The target was a DUF302 domain-containing protein from Arcobacteraceae, possibly represented here by a single domain. The binder was a helical minibinder of 78 residues. All structures were predictions, and every outcome came from scoring a modelled interface rather than from measurement.

Target sequence: MIKSFFTLIILTLSINAYEIIDNDNNFIVKIQNKNFYELYVNLKDEINFNSYVIVHELNLAKSTKAVADALEEKAVVKNGINLLICKTSFTLKMHQENIHNMSFCPMVISVYEDNNSNYISFRKYHPLNENDKIALTINKRLKTLILNSLD

Starting binder: DDDERAEHARRKARLLRRFRRLARQVPDSDLSERLAGQIAEAARLMDRVLASSISPDELEELMDRAQRLLRDINDALD

Predicted structure:
Amino acid sequence: MIKSFFTLIILTLSINAYEIIDNDNNFIVKIQNKNFYELYVNLKDEINFNSYVIVHELNLAKSTKAVADALEEKAVVKNGINLLICKTSFTLKMHQENIHNMSFCPMVISVYEDNNSNYISFRKYHPLNENDKIALTINKRLKTLILNSLD
Amino acid sequence: DDDERAEHARRKARLLRRFRRLARQVPDSDLSERLAGQIAEAARLMDRVLASSISPDELEELMDRAQRLLRDINDALD
């Protein structure tokens, strides 16, 4: 009975239609079964649920389209927003580990689409010193946050 | 109103998923009295959210309260 429930749960998770690219520098989720605004709203809701503050939003599709139109070039991004987020208690831990982690906040999560797919991604953080660990914690927390917003 | 009911159903489902996820994260031991109380209150709020006899305005308030409490629990488990 319990093994059958775990098998069903695992199979259900496999049916969620998104593809993950998780390499040394990037975590990228490609999503084809939801529209941009649904993803954007659900992502912001999950950010707030984890007590991050969205300190700024950059609408990069709008701004780059304006430039592309002026240059008579094709815009690449149909919709695209960078969400700049902070959580001061976590930022304090970043600085306590290494004052040069100052540049790790605000953290940035990108939600964007082209004509075919939607994406949510962030550029991974790397420890500034060999024994520093907070960058790995950032990467783990942002991955979990993104995946929970898709759940 | 059909749109309002659909929105409320989506919010209920999200609250339930969050509650279940947080329940799996609760450690088996060394649970503080405050955190244990918050989890018990969240369970009571979830029962009220699922009750069939509540008005839409009361449901919205209960869902807002549950969301805030689940966020507090999530912060404590972080």

The target site comprised helical residues E38, N42, D45, E46, N48, F49, N50, R141 and N148, and loop residues S51, K87 and D151. It combined acidic and basic patches with an exposed aromatic ring.

In the starting binder, R14, R17, R18 and R21 of helix 1 faced the acidic patch. Binder R18 also touched target F49, as did Q67, L70, R71 and N74 of helix 3. Binder N74 and D75 hydrogen-bonded to target N50 and S51, respectively, and the terminal D78 formed salt bridges with target K87 and R141. Each trial substituted binder residues in the baseline, the best design up to that point.

## Trial 1

Substituting R to A at position 21, L to F at 70 and R to K at 71 gave far lower predicted affinity. No reliable pose emerged. Binder R21 had paired with target E46, which alanine cannot do, and the other two residues had lain against target F49. Either lost charge or altered packing could have contributed.

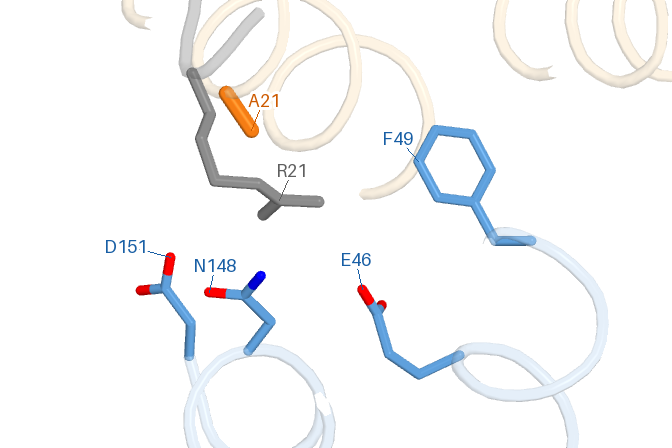
R to A at position 21, overlaid on the earlier pose near target E46, F49, N148 and D151, with the old side chain gray, the new one orange and target residues blue. Dashes in these pictures mark polar contacts in a single prediction; only those that persist from model to model count as bonds in the text.

## Trial 2

The combination of P to A at position 27, A to R at 43 and R to K at 71 was superior by the score and became the baseline. Positions 27 (helix 1) and 43 (helix 2) had no stable target contact before or after. Binder K71 retained arginine's contact with target F49, reached S51 and hydrogen-bonded to the N48 backbone. Its compact amine may have fitted better, although its contribution was not isolated.

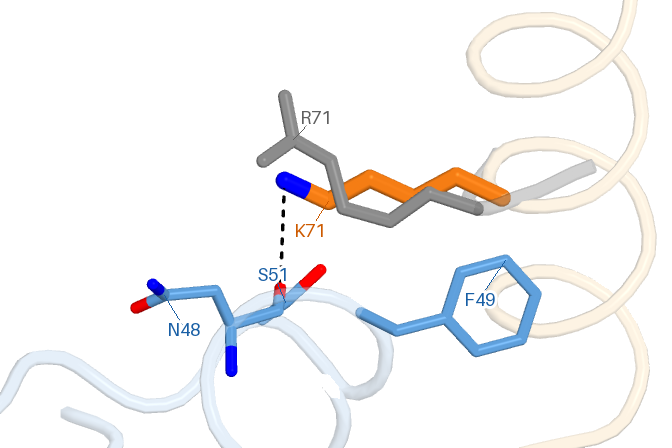
R to K at position 71, with target N48, F49 and S51.

## Trial 3

With R to H at positions 14 and 17 and R to L at 21, predicted affinity fell sharply. The binder could not be placed with confidence. Its R14 had bonded to target N42 and D45, and R17 to the D151 backbone, while R21 had only grazed the surface. Removing three positive charges probably weakened attraction to the acidic patch.

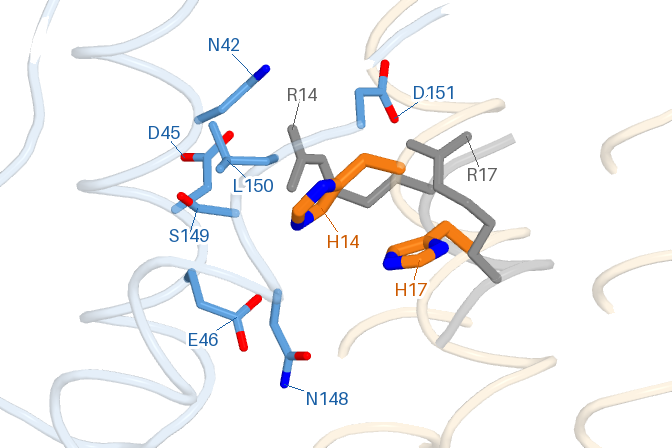
R to H at positions 14 and 17, with target N42, D45, E46, N148 and D151.

## Trial 4

A variant carrying R to E at position 21, K to L at 71 and D to M at 75 was far inferior by the score. Its pose was uncertain. Leucine and methionine could not reproduce the side-chain hydrogen bonds to target N48 and S51, and glutamate may have been repelled by target E46.

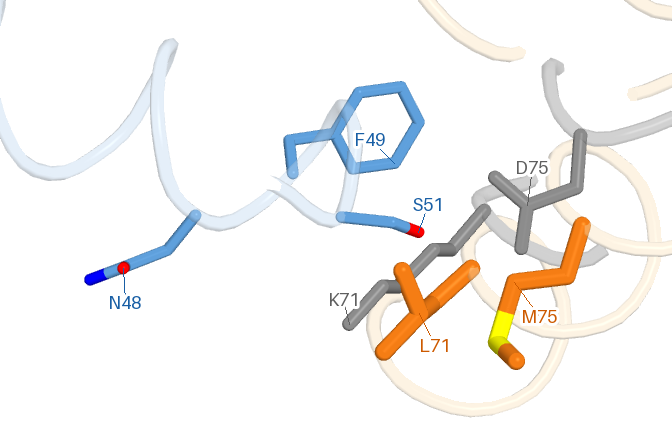
K to L at position 71 and D to M at 75, with target N48, F49 and S51.

## Trial 5

Substitutions of Q to V at position 67, K to A at 71 and D to E at 78 lowered predicted affinity greatly. Binder V67 scarcely reached target F49, and A71 touched the ring but lost N48 and S51. Binder E78 kept both salt bridges, so the shortened helix 3 side chains were the likelier cause. Binder R14 also traded target N42 for E46.

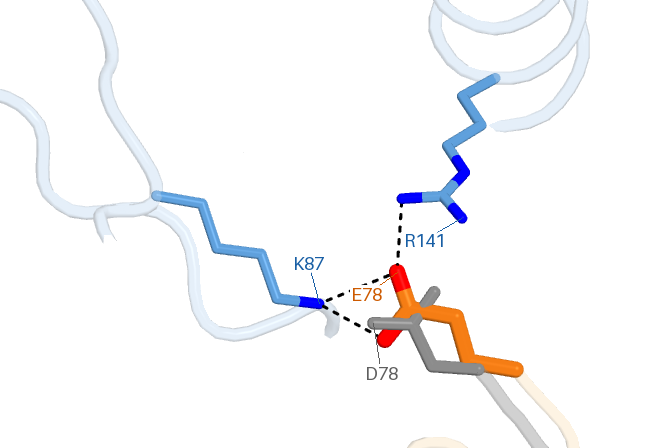
D to E at position 78, with target K87 and R141.

## Trial 6

Changing R to I at position 14, R to P at 17 and Q to N at 67 left predicted affinity about the same, and the baseline was retained. Binder I14 and P17 replaced polar bonds with packing against target N42, D45 and D151, while N67 stayed on F49. Binder K71 switched its backbone bond from target N48 to F49, and D75 released S51. New bonds from binder R21 to target N148 and D151 may have offset the losses.

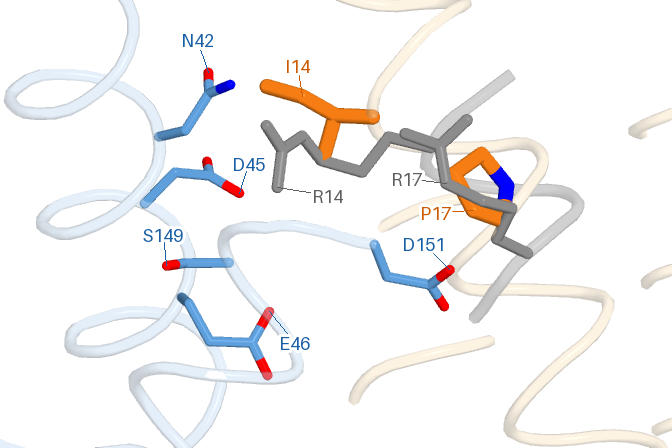
R to I at position 14 and R to P at 17, with target N42, D45 and D151.

## Trial 7

R to L at position 17, R to A at 18 and K to R at 71 together proved far inferior by the score. Binder L17 lost the hydrogen bond to target D151, A18 lost the salt bridges to D45 and E46, and R71 made only marginal contact. Binder R10 took over target N42 and D45 from R14, apparently without making up the deficit.

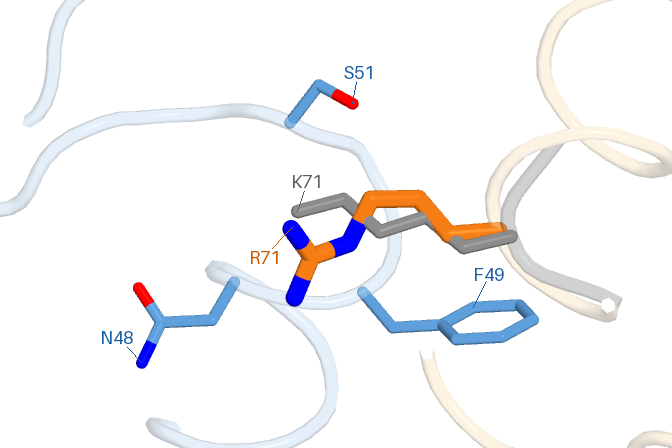
K to R at position 71, with target N48, F49 and S51.

## Trial 8

After R to M at position 17, L to F at 22 and K to R at 71, predicted affinity was much lower. Binder F22, in helix 1, packed more fully against target F49 than leucine had. However, M17 and R71 lost the backbone bonds to target D151 and N48, and binder D75 and D78 released target S51 and K87. The polar losses seemed to outweigh the aromatic contact.

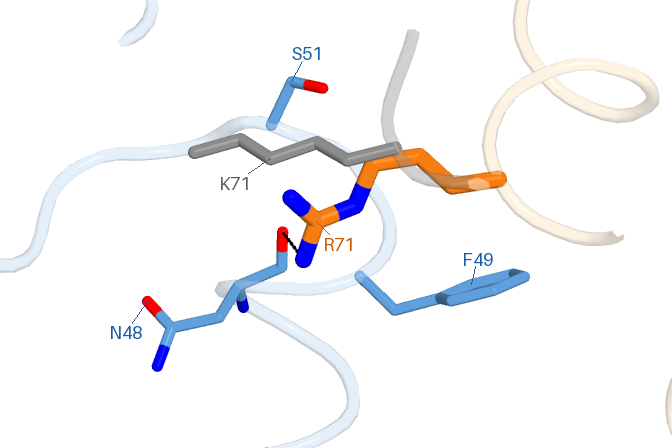
K to R at position 71, with target N48, F49 and S51.

## Trial 9

The substitutions R to D at position 14, R to K at 17 and L to F at 22 made the design far inferior by the score. Binder D14 put a negative charge beside target D45, where a salt bridge had been, and K17 barely reached D151. Although F22 packed against target F49, the pose shifted and binder R18 lost D45. Charge repulsion was a plausible contributor.

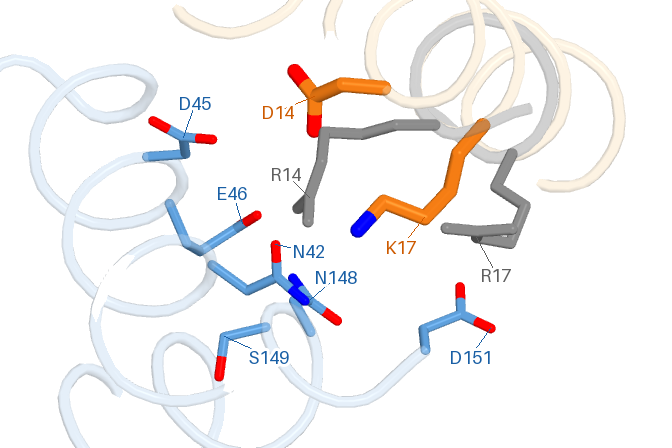
R to D at position 14 and R to K at 17, with target N42, D45, E46 and D151.

## Trial 10

Predicted affinity with R to Q at position 11, R to I at 14 and L to V at 69 was far lower. Positions 11 (helix 1) and 69 (helix 3) made no lasting target contact. Binder I14 only brushed target N42 and D45, which R10 now engaged, while R18 lost D45 and K71 exchanged its N48 bond for one to S51. Since isoleucine was tolerated in trial 6, its effect appeared to depend on the accompanying substitutions.

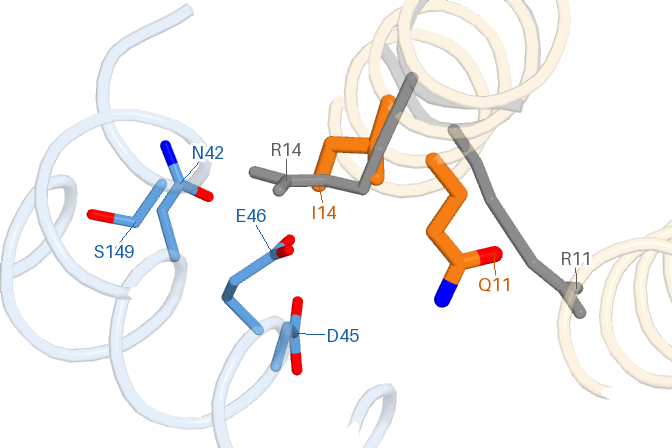
R to I at position 14 and R to Q at 11, with target N42, D45, E46 and S149.

## Trial 11

Combining D to A at position 3, D to E at 47 and Q to N at 67 gave higher predicted affinity, and this variant became the baseline. Positions 3 and 47 (helix 2) remained without steady target contacts, and binder N67 lay against target F49 as glutamine had. The contacts did not explain the gain. Alanine and glutamate favor helices more than aspartate does, so an indirect effect was possible.

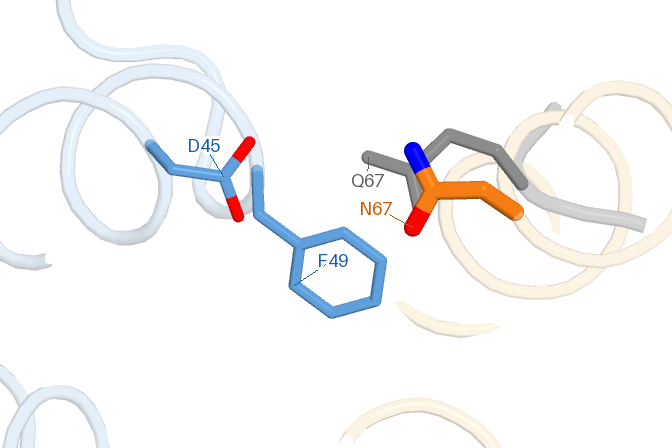
Q to N at position 67, with target D45 and F49.

## Trial 12

With R to K at position 10, R to Q at 20 and L to F at 50, the design was comparable by the score, so the baseline stood. Binder K10 formed a salt bridge with target E38, which arginine had hardly touched, while positions 20 (helix 1) and 50 (helix 2) stayed out of regular contact. This peripheral charge pair brought no evident net benefit.

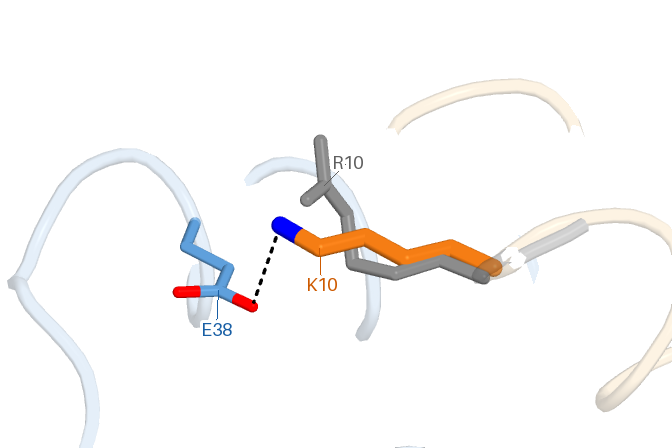
R to K at position 10, with target E38.

## Trial 13

Introducing R to L at position 14, N to D at 74 and D to E at 78 produced far lower predicted affinity. No dependable pose was found. Leucine could not bond to target N42 or D45, and aspartate placed a charge where neutral binder N74 had met target F49 and N50. These were likelier causes than E78, which had preserved its salt bridges in trial 5.

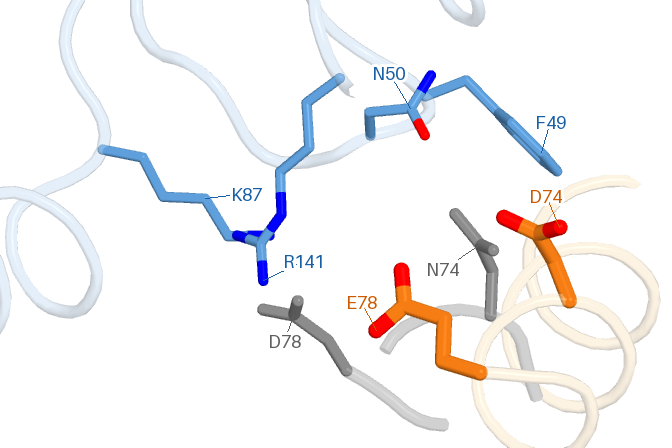
N to D at position 74 and D to E at 78, with target F49, N50, K87 and R141.

## Trial 14

The variant with R to Q at position 14, R to K at 18 and L to M at 70 was inferior by the score. Binder Q14 hydrogen-bonded to target D45 but lost N42, and M70 kept the F49 contact. Binder K18 paired with target D45 alone, leaving E46 to R21. Arginine's broader guanidinium group may be better suited to spanning both carboxylates.

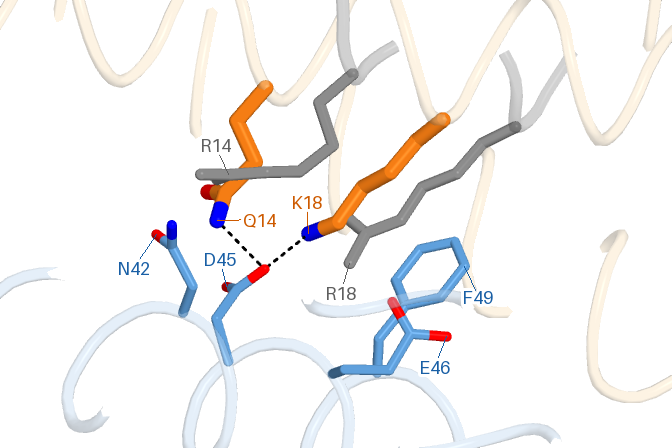
R to K at position 18 and R to Q at 14, with target N42, D45, E46 and F49.

## Trial 15

Substituting R to K at position 18, L to F at 22 and D to N at 78 sharply reduced predicted affinity. Binder K18 again lost target E46, and F22 touched F49, as L22 did in this baseline. Binder N78 lost both salt bridges, suggesting that target K87 and R141 needed an acidic side chain opposite them. The pose moved, and binder D75 released target S51.

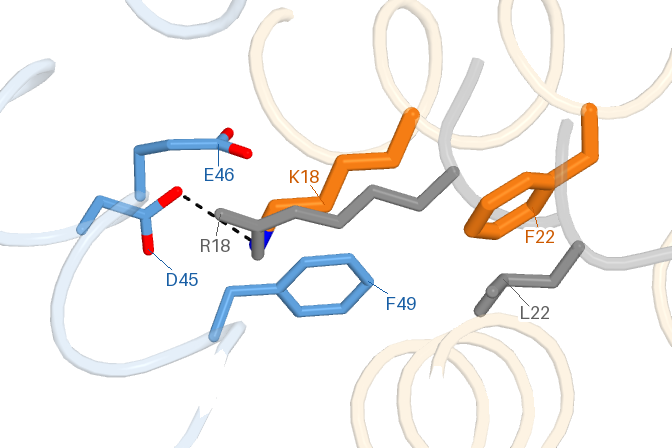
R to K at position 18 and L to F at 22, with target D45, E46 and F49.

## Trial 16

R to K at positions 17 and 18, with L to F at 70, lowered predicted affinity. Binder K17 preserved the bond to target D151, but K18 lost E46 and F70 hardly met F49. Binder N67 also left that ring and K71 lost its bond to target N48, suggesting that the bulkier phenylalanine disturbed helix 3 packing.

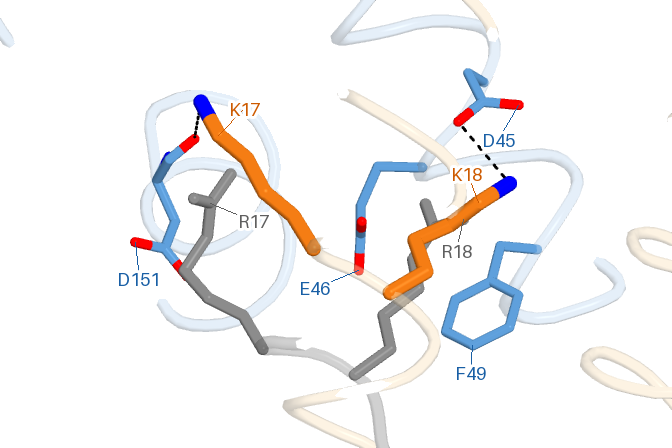
R to K at positions 17 and 18, with target D45, E46, F49 and D151.

## Trial 17

A design with N to D at position 67, N to I at 74 and D to Q at 78 was far inferior by the score. The prediction gave no trustworthy pose. Aspartate brought charge next to target F49, isoleucine could not hydrogen-bond to N50, and glutamine lacked the charge to pair with K87 and R141. Their separate effects were unresolved.

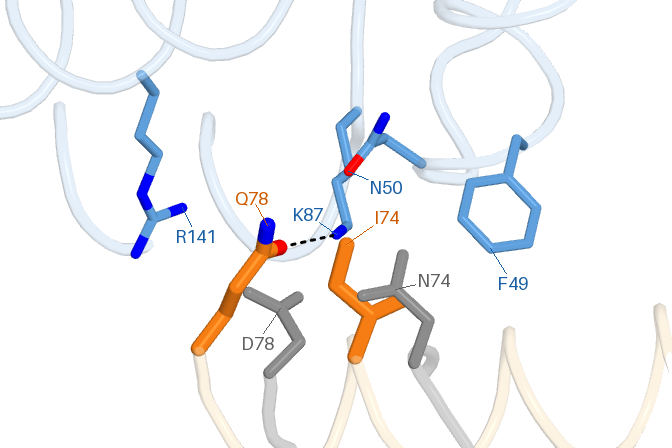
D to Q at position 78 and N to I at 74, with target F49, N50, K87 and R141.

## Trial 18

With R to K at position 18, L to F at 70 and K to E at 71, predicted affinity dropped steeply. All three still touched target F49, but binder K18 lost target E46, and E71 lost N48 and S51. The pose shifted, drawing binder L22 and N67 off the ring. Trial 16 shared the first two substitutions and fell less, suggesting a cost for glutamate, which cannot donate a hydrogen bond to a backbone carbonyl.

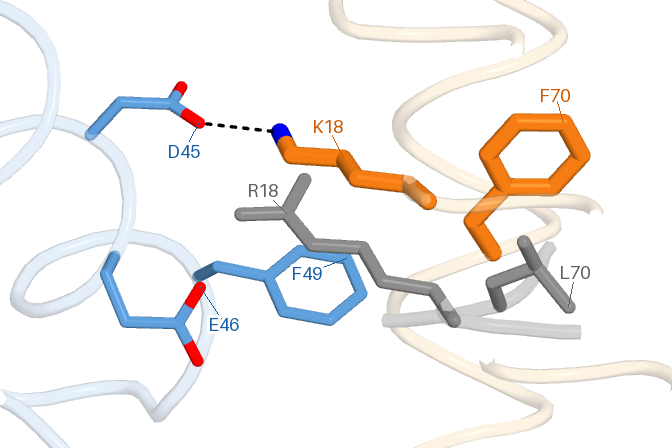
R to K at position 18 and L to F at 70, with target D45, E46 and F49.

## Trial 19

Reverting R to A at position 43, N to Q at 67 and K to R at 71 gave a design inferior by the score. Position 43 still had no steady target contact. Binder Q67 only skimmed target D45 and F49, and R71 kept F49 but lost N48 and S51. This was consistent with the shorter asparagine and lysine fitting better as a pair.

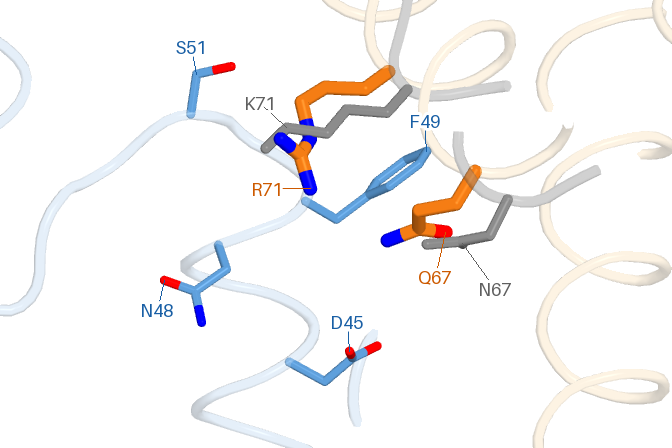
K to R at position 71 and N to Q at 67, with target D45, N48, F49 and S51.

## Final design and target preferences

The best design came from trial 11. It had a confidently modelled interface and far higher predicted affinity than the starting binder. It carried D to A at position 3, P to A at 27, A to R at 43, D to E at 47, Q to N at 67 and R to K at 71.

Final binder: DDAERAEHARRKARLLRRFRRLARQVADSDLSERLAGQIAEARRLMERVLASSISPDELEELMDRANRLLKDINDALD

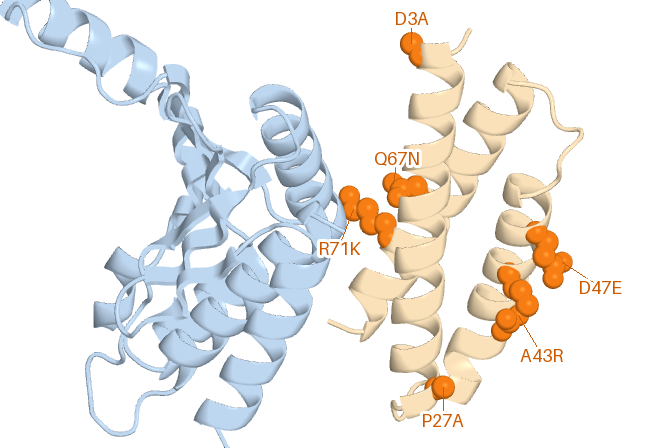
The final complex, with the target pale blue, the binder pale orange and side chains that differ from the start as orange spheres.

The predictions favored a binder that surrounded target F49 and matched the charges on either side, although no substitution was tested alone. On helix 1, they favored arginine at position 18, spanning target D45 and E46; every variant replacing it was inferior by the score. Binder R14 and R17 served target N42, D45 and D151, but were replaceable in one variant where R21 gained bonds.

Around target F49, the preferred binder residues were leucine at 22 and 70 and neutral asparagine at 67 and 74, with N74 also bonding to target N50. The polar edge favored lysine at 71 for the target N48 backbone, aspartate at 75 for S51, and an acidic side chain at 78 for K87 and R141.

The predictions argued against stripping helix 1 of its positive charge, placing acids at binder positions 14, 21, 67, 71 or 74, neutralizing position 78, or enlarging positions 22 and 70 to phenylalanine.